# A nanobody against a Streptomyces STAS domain

The site on this STAS domain-containing protein from Streptomyces poses a mixed chemical problem. Its largely helical surface places lysines and arginines beside hydrophobic side chains, so a binder must cover nonpolar surface without leaving the neighbouring charges unpaired. All structures and changes in binding described here come from computational prediction, and none from laboratory measurement.

Target sequence: MVPSGGHSYEHVSDQVTVVTVVGDVDVYTAPYLRELLVELVNHGRVYLVLDMTTVDYLDSTGFGVVVSGLKRVRAHDGRMALVVPDERIRKIFRTTGLIKVFHLFDTVEPAVEFLGREASGVHG

Starting nanobody sequence: QVQLVESGGGLVQAGDSLRVSCAGSGFTFSSSVLGWFRQAPGKEREFVASIYSDGSTNYADSVRGRFTISRDNAESMMYLQMNSLKPEDTAVYYCAADPLPVDDEELKDFYFYWGQGTQVTVSS

Predicted structure:
Amino acid sequence: MVPSGGHSYEHVSDQVTVVTVVGDVDVYTAPYLRELLVELVNHGRVYLVLDMTTVDYLDSTGFGVVVSGLKRVRAHDGRMALVVPDERIRKIFRTTGLIKVFHLFDTVEPAVEFLGREASGVHG
Amino acid sequence: QVQLVESGGGLVQAGDSLRVSCAGSGFTFSSSVLGWFRQAPGKEREFVASIYSDGSTNYADSVRGRFTISRDNAESMMYLQMNSLKPEDTAVYYCAADPLPVDDEELKDFYFYWGQGTQVTVSS
């Protein structure tokens, strides 16, 4: 686990990385998350679980960083899964019409398993 | 369900005009950045034109002055008017939509949703 502006990550397999998002993600904190995601992709980590279990608040700037991260991994033929058990936060992703591109999970373990299958090409 | 469906492709002569259309559903059309891309056989897909929610537009140099992108948010339709067509314009034309645009130059050509494409063939 390597801290970066309060956020951290752990490479849980050869292909999958879990990013733990800490605190609110808003105009003041979103740049740190953006920088972490950019660095991970630049180092070839393109199967990312974004663990938002403890996130209490996500404004439009914070949501924009999550979207940018998703776009960046997709541009490098990767995938992002989101762990968002909080229904208030989950609804933000549901109402954008992007539900099919955001893979939402309640816990980390199924998200990691999903991305492991995506990275190996075993999905429909 | 998100859908983008192109129509209006066909075979025309050089110098002719053709209008292709894209119908969008299942996402917030009016706030999306919309785009046209094209792919000729054996070539990479390339940007043609985009239109932002505020009506501002961008064009590839190869089509500027000949092609006009427009949108009808009430009908969830996007159009590409193609005038003075050349054999070099022969391609499959794809509509694309980005319902969550971000200010990131590296991601400006990334779109979440894509249509199946419509063939435009310009004979000499």

Residues are numbered sequentially along each chain, rather than by an antibody convention. Edits always belong to the binder, and each mutant is compared with the template, the best design up to that point.

The starting nanobody engages the site through CDR3. Its D98, D104 and E106 form salt bridges with the target's basic residues, while P99, L100, L107, F110, F112 and Y113 supply the packing.

## CDR3 along the basic helix

L107->V is predicted to destabilize the complex greatly. In the template, the binder's L107 lies against target S68, K71 and R72, but the mutant yields no reliable bound structure. Valine is shorter and branches nearer the backbone, though the contacts do not explain so large an effect. The template stays.

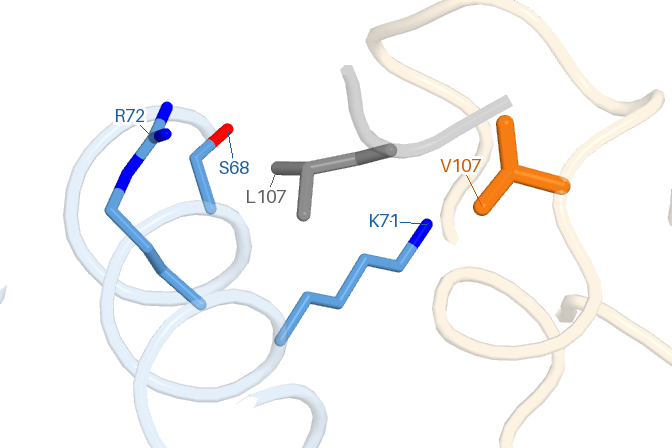
L107->V, overlaid on the template's pose beside target S68, K71 and R72, with the old side chain gray, the new one orange and target residues blue. Only one of the repeated predictions is pictured each time, with dashes for its possible hydrogen bonds; the text follows the consensus of the predictions, so the two can differ.

In terms of binding, D104->Q with F112->W presumably makes the nanobody far inferior to the template. Its D104 pairs with target R34 and R72, and its F112 nestles among target V67, L70, K71, L98 and V101. The mutant cannot be placed with confidence. Either the lost charge or the bulkier ring could be responsible, and neither edit is kept.

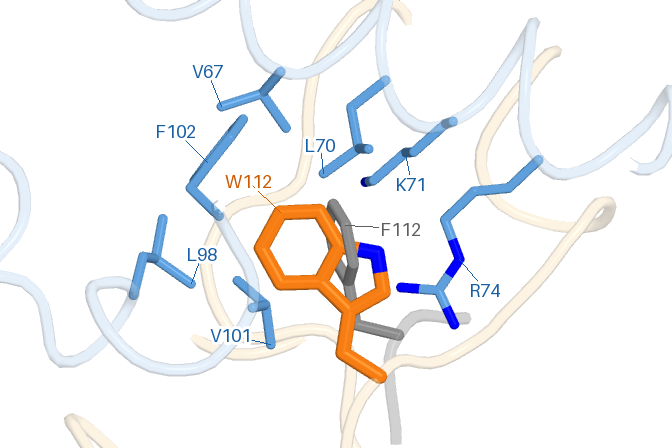
F112->W among target V67, L70, K71, R74, L98, V101 and F102.

Benchmarked against the template, the mutant carrying L107->V and D109->G ranks far higher for predicted binding. V107 covers the same target residues as leucine, and position 109 makes no lasting contact in either form. Elsewhere, the binder's V102 and D104 now rest on target S68, with D104 also forming a hydrogen bond to it. Since L107->V alone fares poorly, glycine may let the loop settle differently around the valine, although D109->G is not tested by itself. This mutant becomes the template.

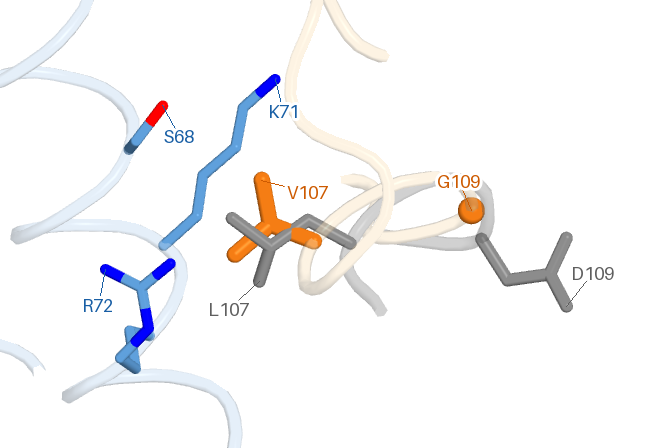
L107->V and D109->G, with target S68, K71 and R72.

## The nonpolar patch and its margins

Relative to the template, L100->H with F110->W gives a much poorer binder in the model. H100 keeps the backbone hydrogen bond to target K71 and the packing on F63 and V67, while trading target F102 for T96 and L98. W110 meets target K71, R74 and A75, as phenylalanine does. A polar imidazole may suit this greasy patch badly, but the contacts identify no clear culprit. Both edits are dropped.

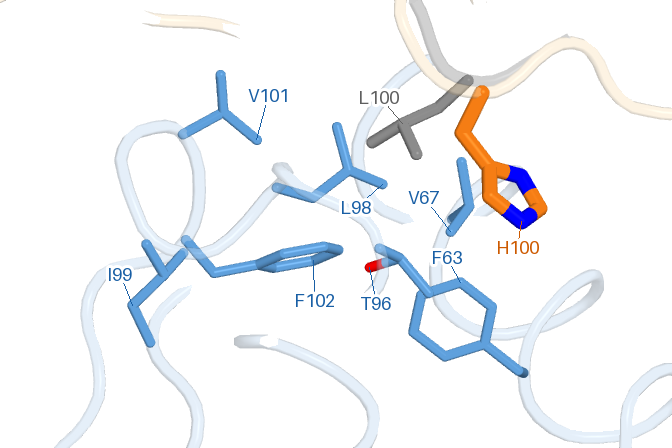
L100->H near target F63, V67, T96, L98 and F102.

The predicted consequence of F27->W is essentially preserved binding. Neither ring at this CDR1 position touches the target consistently, which probably explains the indifference. The template is unchanged.

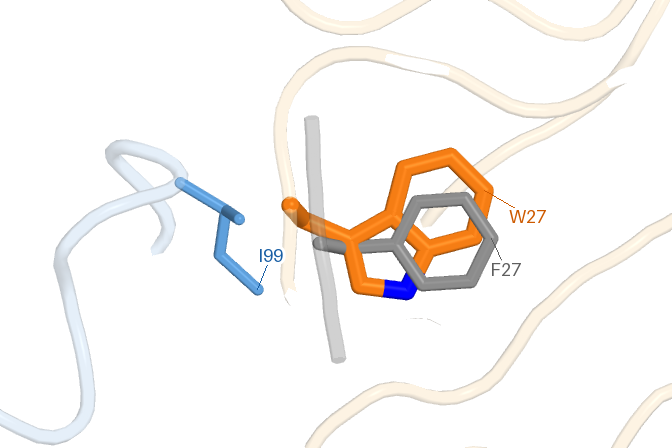
F27->W, shown with target I99.

With F110->L installed, the nanobody is expected to be a far inferior binder. Phenylalanine spans target K71, R74 and A75, whereas leucine reaches only K71, and the binder's L100 also loses target F102. A flat aromatic face seems better suited to lying along lysine and arginine side chains, so F110 remains.

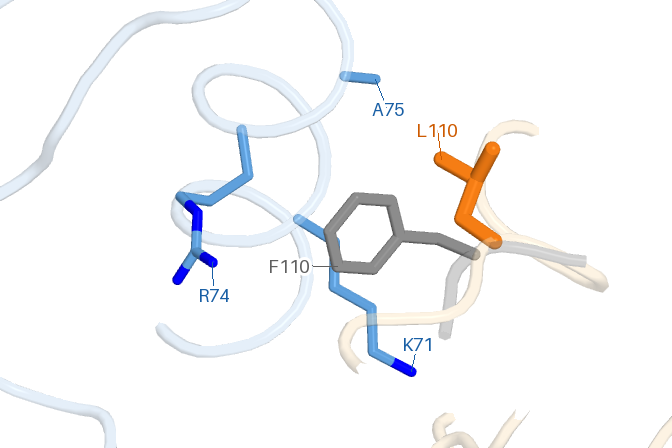
F110->L beside target K71, R74 and A75.

Together, P101->L and Y113->H are predicted to destabilize the complex severely, leaving no dependable pose. In the template, the binder's P101 only grazes target K71, while Y113 leans on target V101. Proline may matter for the shape of the loop, and histidine offers less nonpolar surface than tyrosine. These effects cannot be separated, and neither edit is retained.

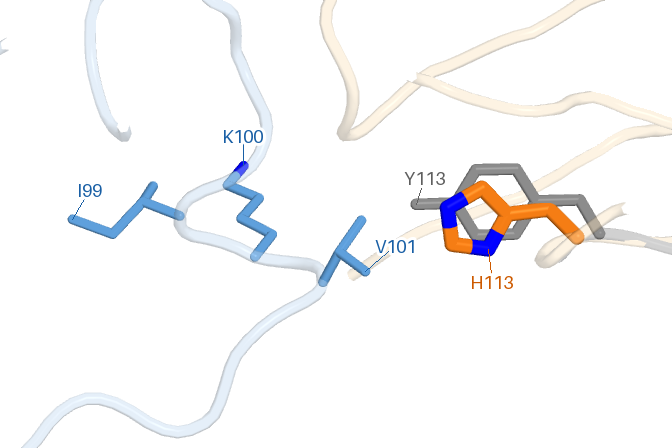
Y113->H near target I99, K100 and V101.

For binding the target, F112->Y presumably leaves the nanobody far below the template. Its F112 sits against target L70, K71 and V101, and adding a single hydroxyl removes any confident placement. The pocket may lack either room or a hydrogen-bonding partner for that group. Phenylalanine stays.

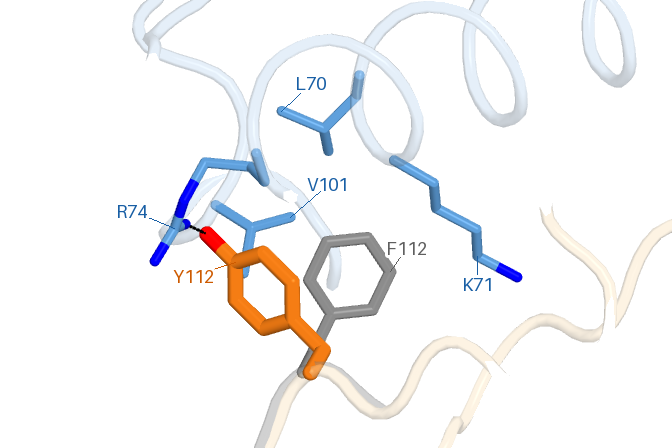
F112->Y among target L70, K71, R74 and V101.

Measured against the template in the model, the mutant with D98->E and Y113->R ranks much lower. The binder's D98 forms a salt bridge with target K71 and its Y113 packs on target V101, but the mutant has no trustworthy pose. Glutamate may carry the charge too far, or arginine may be unwelcome on a basic surface. Both edits are discarded.

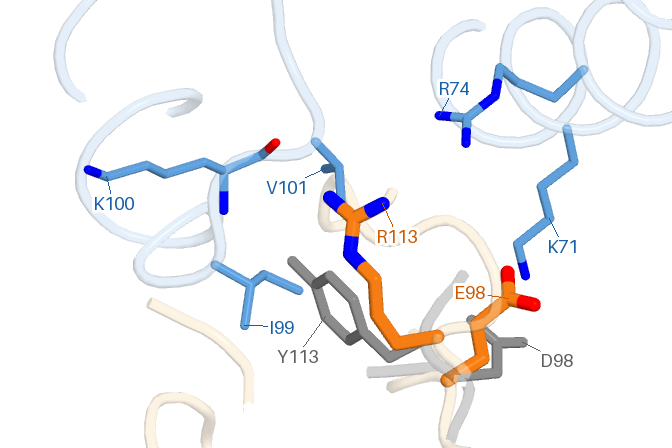
D98->E and Y113->R overlaid on the template's pose, with target K71, R74, K100 and V101.

Compared with the template, G26->N with V102->F is predicted to make a much poorer binder, again without a settled pose. The binder's G26, in CDR1, has no persistent contact, while its V102 fits against target G64, V67 and S68. A phenyl ring could crowd this close approach to the helix, though losing the glycine may also contribute. The template stands.

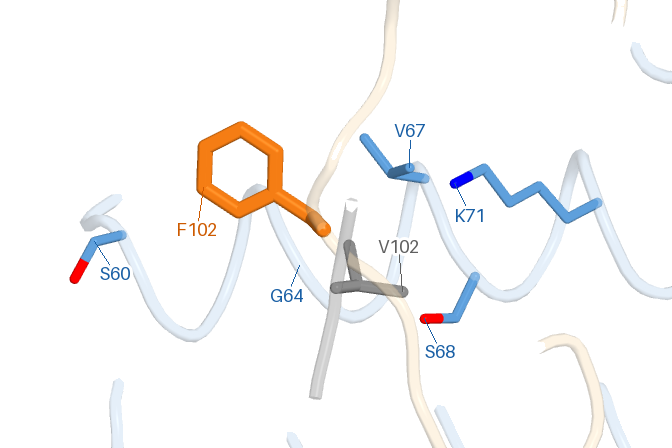
V102->F facing target S60, G64, V67, S68 and K71.

## The centre of CDR3 and the target's K71

The computed consequence of L100->G is greatly weakened binding. Leucine packs on target F63, V67 and F102 and makes a backbone hydrogen bond to K71, whereas glycine merely brushes V67 and K71. The binder's P101 takes up contact with target F63, G64 and V67, and its V102 leaves the helix. The loop appears to rearrange around the vacancy without compensating for it, and the edit is rejected.

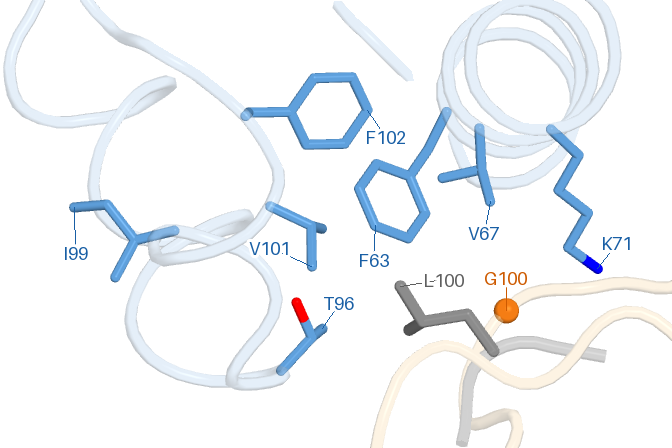
L100->G near target F63, V67, K71 and F102.

With L100->W installed, the nanobody is expected to prove a superior binder. Tryptophan retains the backbone hydrogen bond to target K71 but exchanges leucine's packing partners for target G97, L98 and V101. It also forms a hydrogen bond to the backbone of target T96, and the binder's G26 gains a backbone hydrogen bond to target K100. The indole plausibly succeeds by combining a broad nonpolar face with an NH donor. This mutant becomes the template.

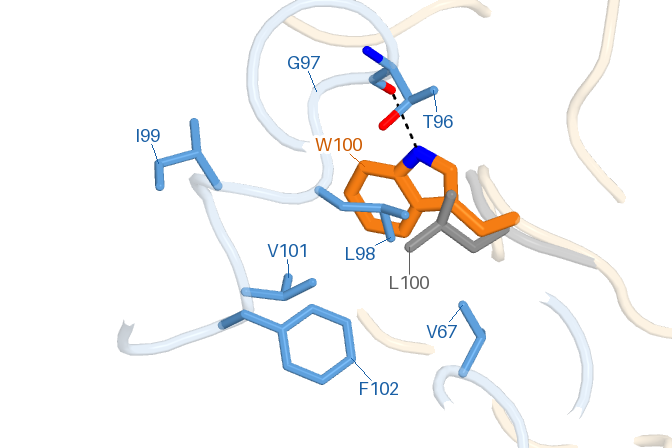
L100->W beside target T96, G97, L98 and V101.

D98->S is predicted to destabilize the complex sharply. The binder's aspartate pairs with target K71, and with a neutral serine no convincing pose emerges. This single edit suggests that the salt bridge anchors the loop, and D98 is kept.

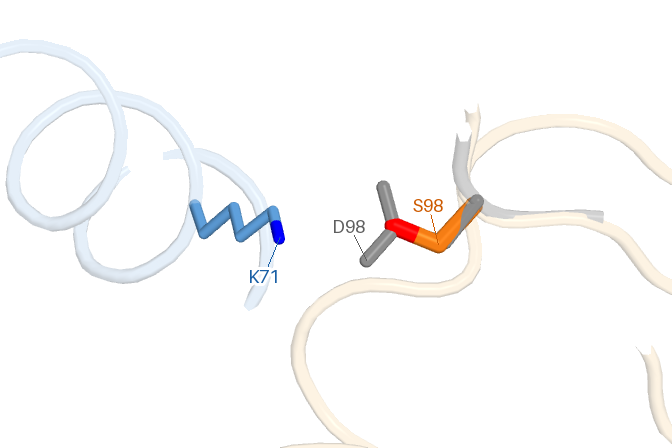
D98->S overlaid on the template's pose, with target K71.

In terms of binding, F112->L presumably makes the nanobody far inferior to the template. Leucine still meets target L70 and K71 but misses V101. The binder's W100 moves toward target F63 and V67, losing G97 and its hydrogen bond to T96, and the link from binder G26 to target K100 disappears. F112 thus seems both to fill its own pocket and to help position the tryptophan, and it remains.

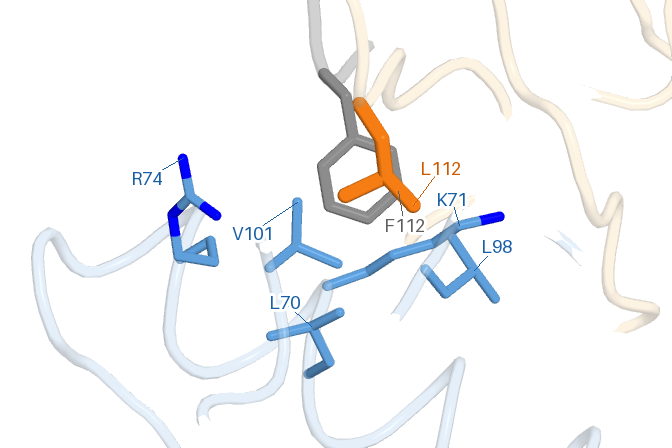
F112->L among target L70, K71, R74, L98 and V101.

## Across the binding loop

Benchmarked against the template, the mutant with W100->G and D104->E ranks far lower for predicted binding. G100 scarcely reaches the target, while E104 keeps the salt bridges to target R34 and R72 but loses S68. The pose shifts, linking the binder's T28 to the backbone of target T95 and breaking the bridge from binder E106 to target R34. The earlier glycine mutant casts suspicion on position 100, although glutamate's share is unknown. Neither edit is carried forward.

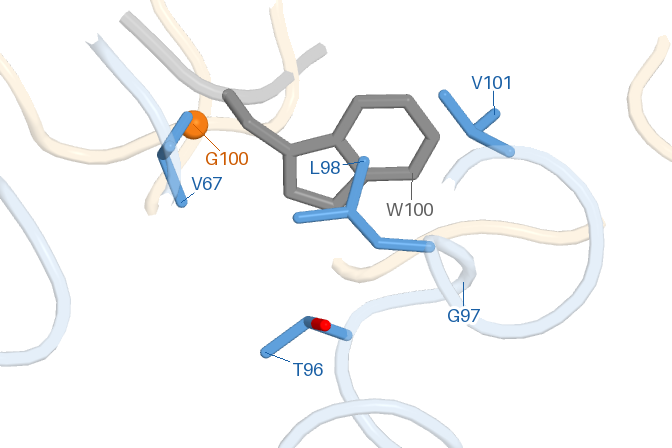
W100->G near target V67, T96, G97, L98 and V101.

Relative to the template, V102->T with Y113->F gives a better binder in the model. Threonine, similar in shape to valine, keeps the packing on target G64 and V67 and adds a hydrogen bond to S68, while the binder's D104 gives up its own. F113 rests on target V101, which tyrosine only skims in the template. Either change could account for the gain, and both enter the template.

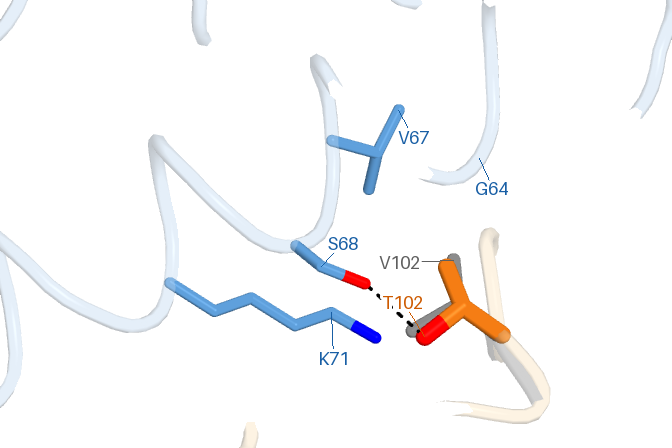
V102->T against target G64, V67, S68 and K71.

The predicted consequence of W100->L with F110->G is greatly weakened binding, with no credible pose. The edits remove the indole that bonds to target T96 and the ring that covers target K71, R74 and A75. Earlier templates accommodate leucine at 100, so glycine at 110 is the likelier cause of the collapse, though it is not isolated. Both edits are dropped.

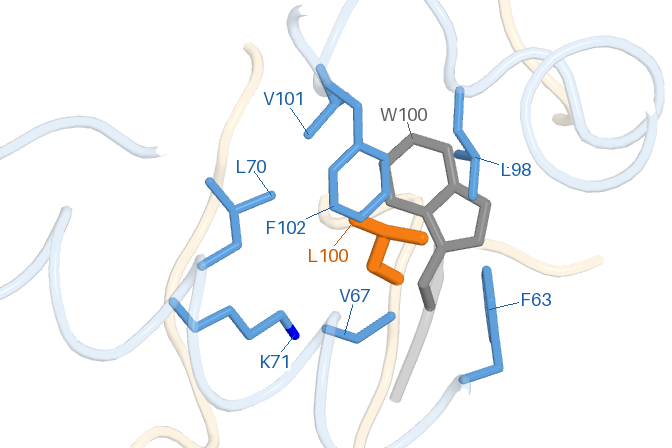
W100->L near target F63, V67, L70, K71, L98, V101 and F102.

## What the site asks of a binder

The best design carries L100->W, V102->T, L107->V, D109->G and Y113->F. Its modelled interface is confident, and it is predicted to bind far better than the starting nanobody.

Final sequence: QVQLVESGGGLVQAGDSLRVSCAGSGFTFSSSVLGWFRQAPGKEREFVASIYSDGSTNYADSVRGRFTISRDNAESMMYLQMNSLKPEDTAVYYCAADPWPTDDEEVKGFYFFWGQGTQVTVSS

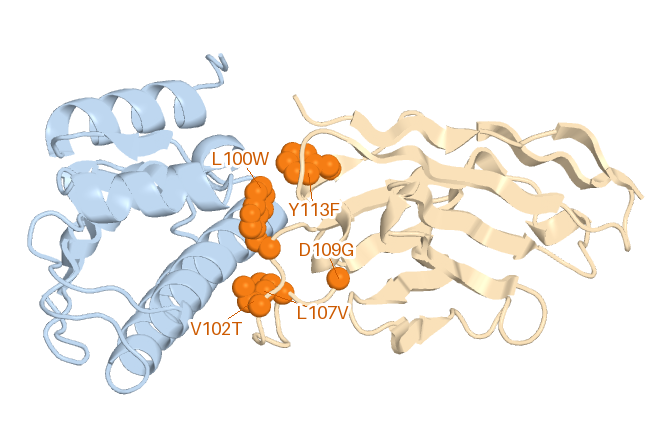
The whole final complex, with the target pale blue, the binder pale orange and the side chains that differ from the start as orange spheres.

The predictions favor a CDR3 that surrounds target K71 with both charge and packing: aspartate at binder position 98 for the salt bridge, and phenylalanines at 110 and 112 alongside. Tryptophan is preferred at 100, where it covers target G97, L98 and V101 and bonds to the backbone of T96. The binder's D104 and E106 complement target R34 and R72, although neither is tested alone. The model also favors two pairs, a small polar T102 with a nonpolar F113, and V107 with G109.

The changes to avoid, according to the predictions, are serine at binder position 98, glycine at 100, leucine at 110, leucine or tyrosine at 112, and valine at 107 while D109 remains. A bulky side chain at 102 and a basic one at 113 are also suspect, though each is seen only alongside another edit.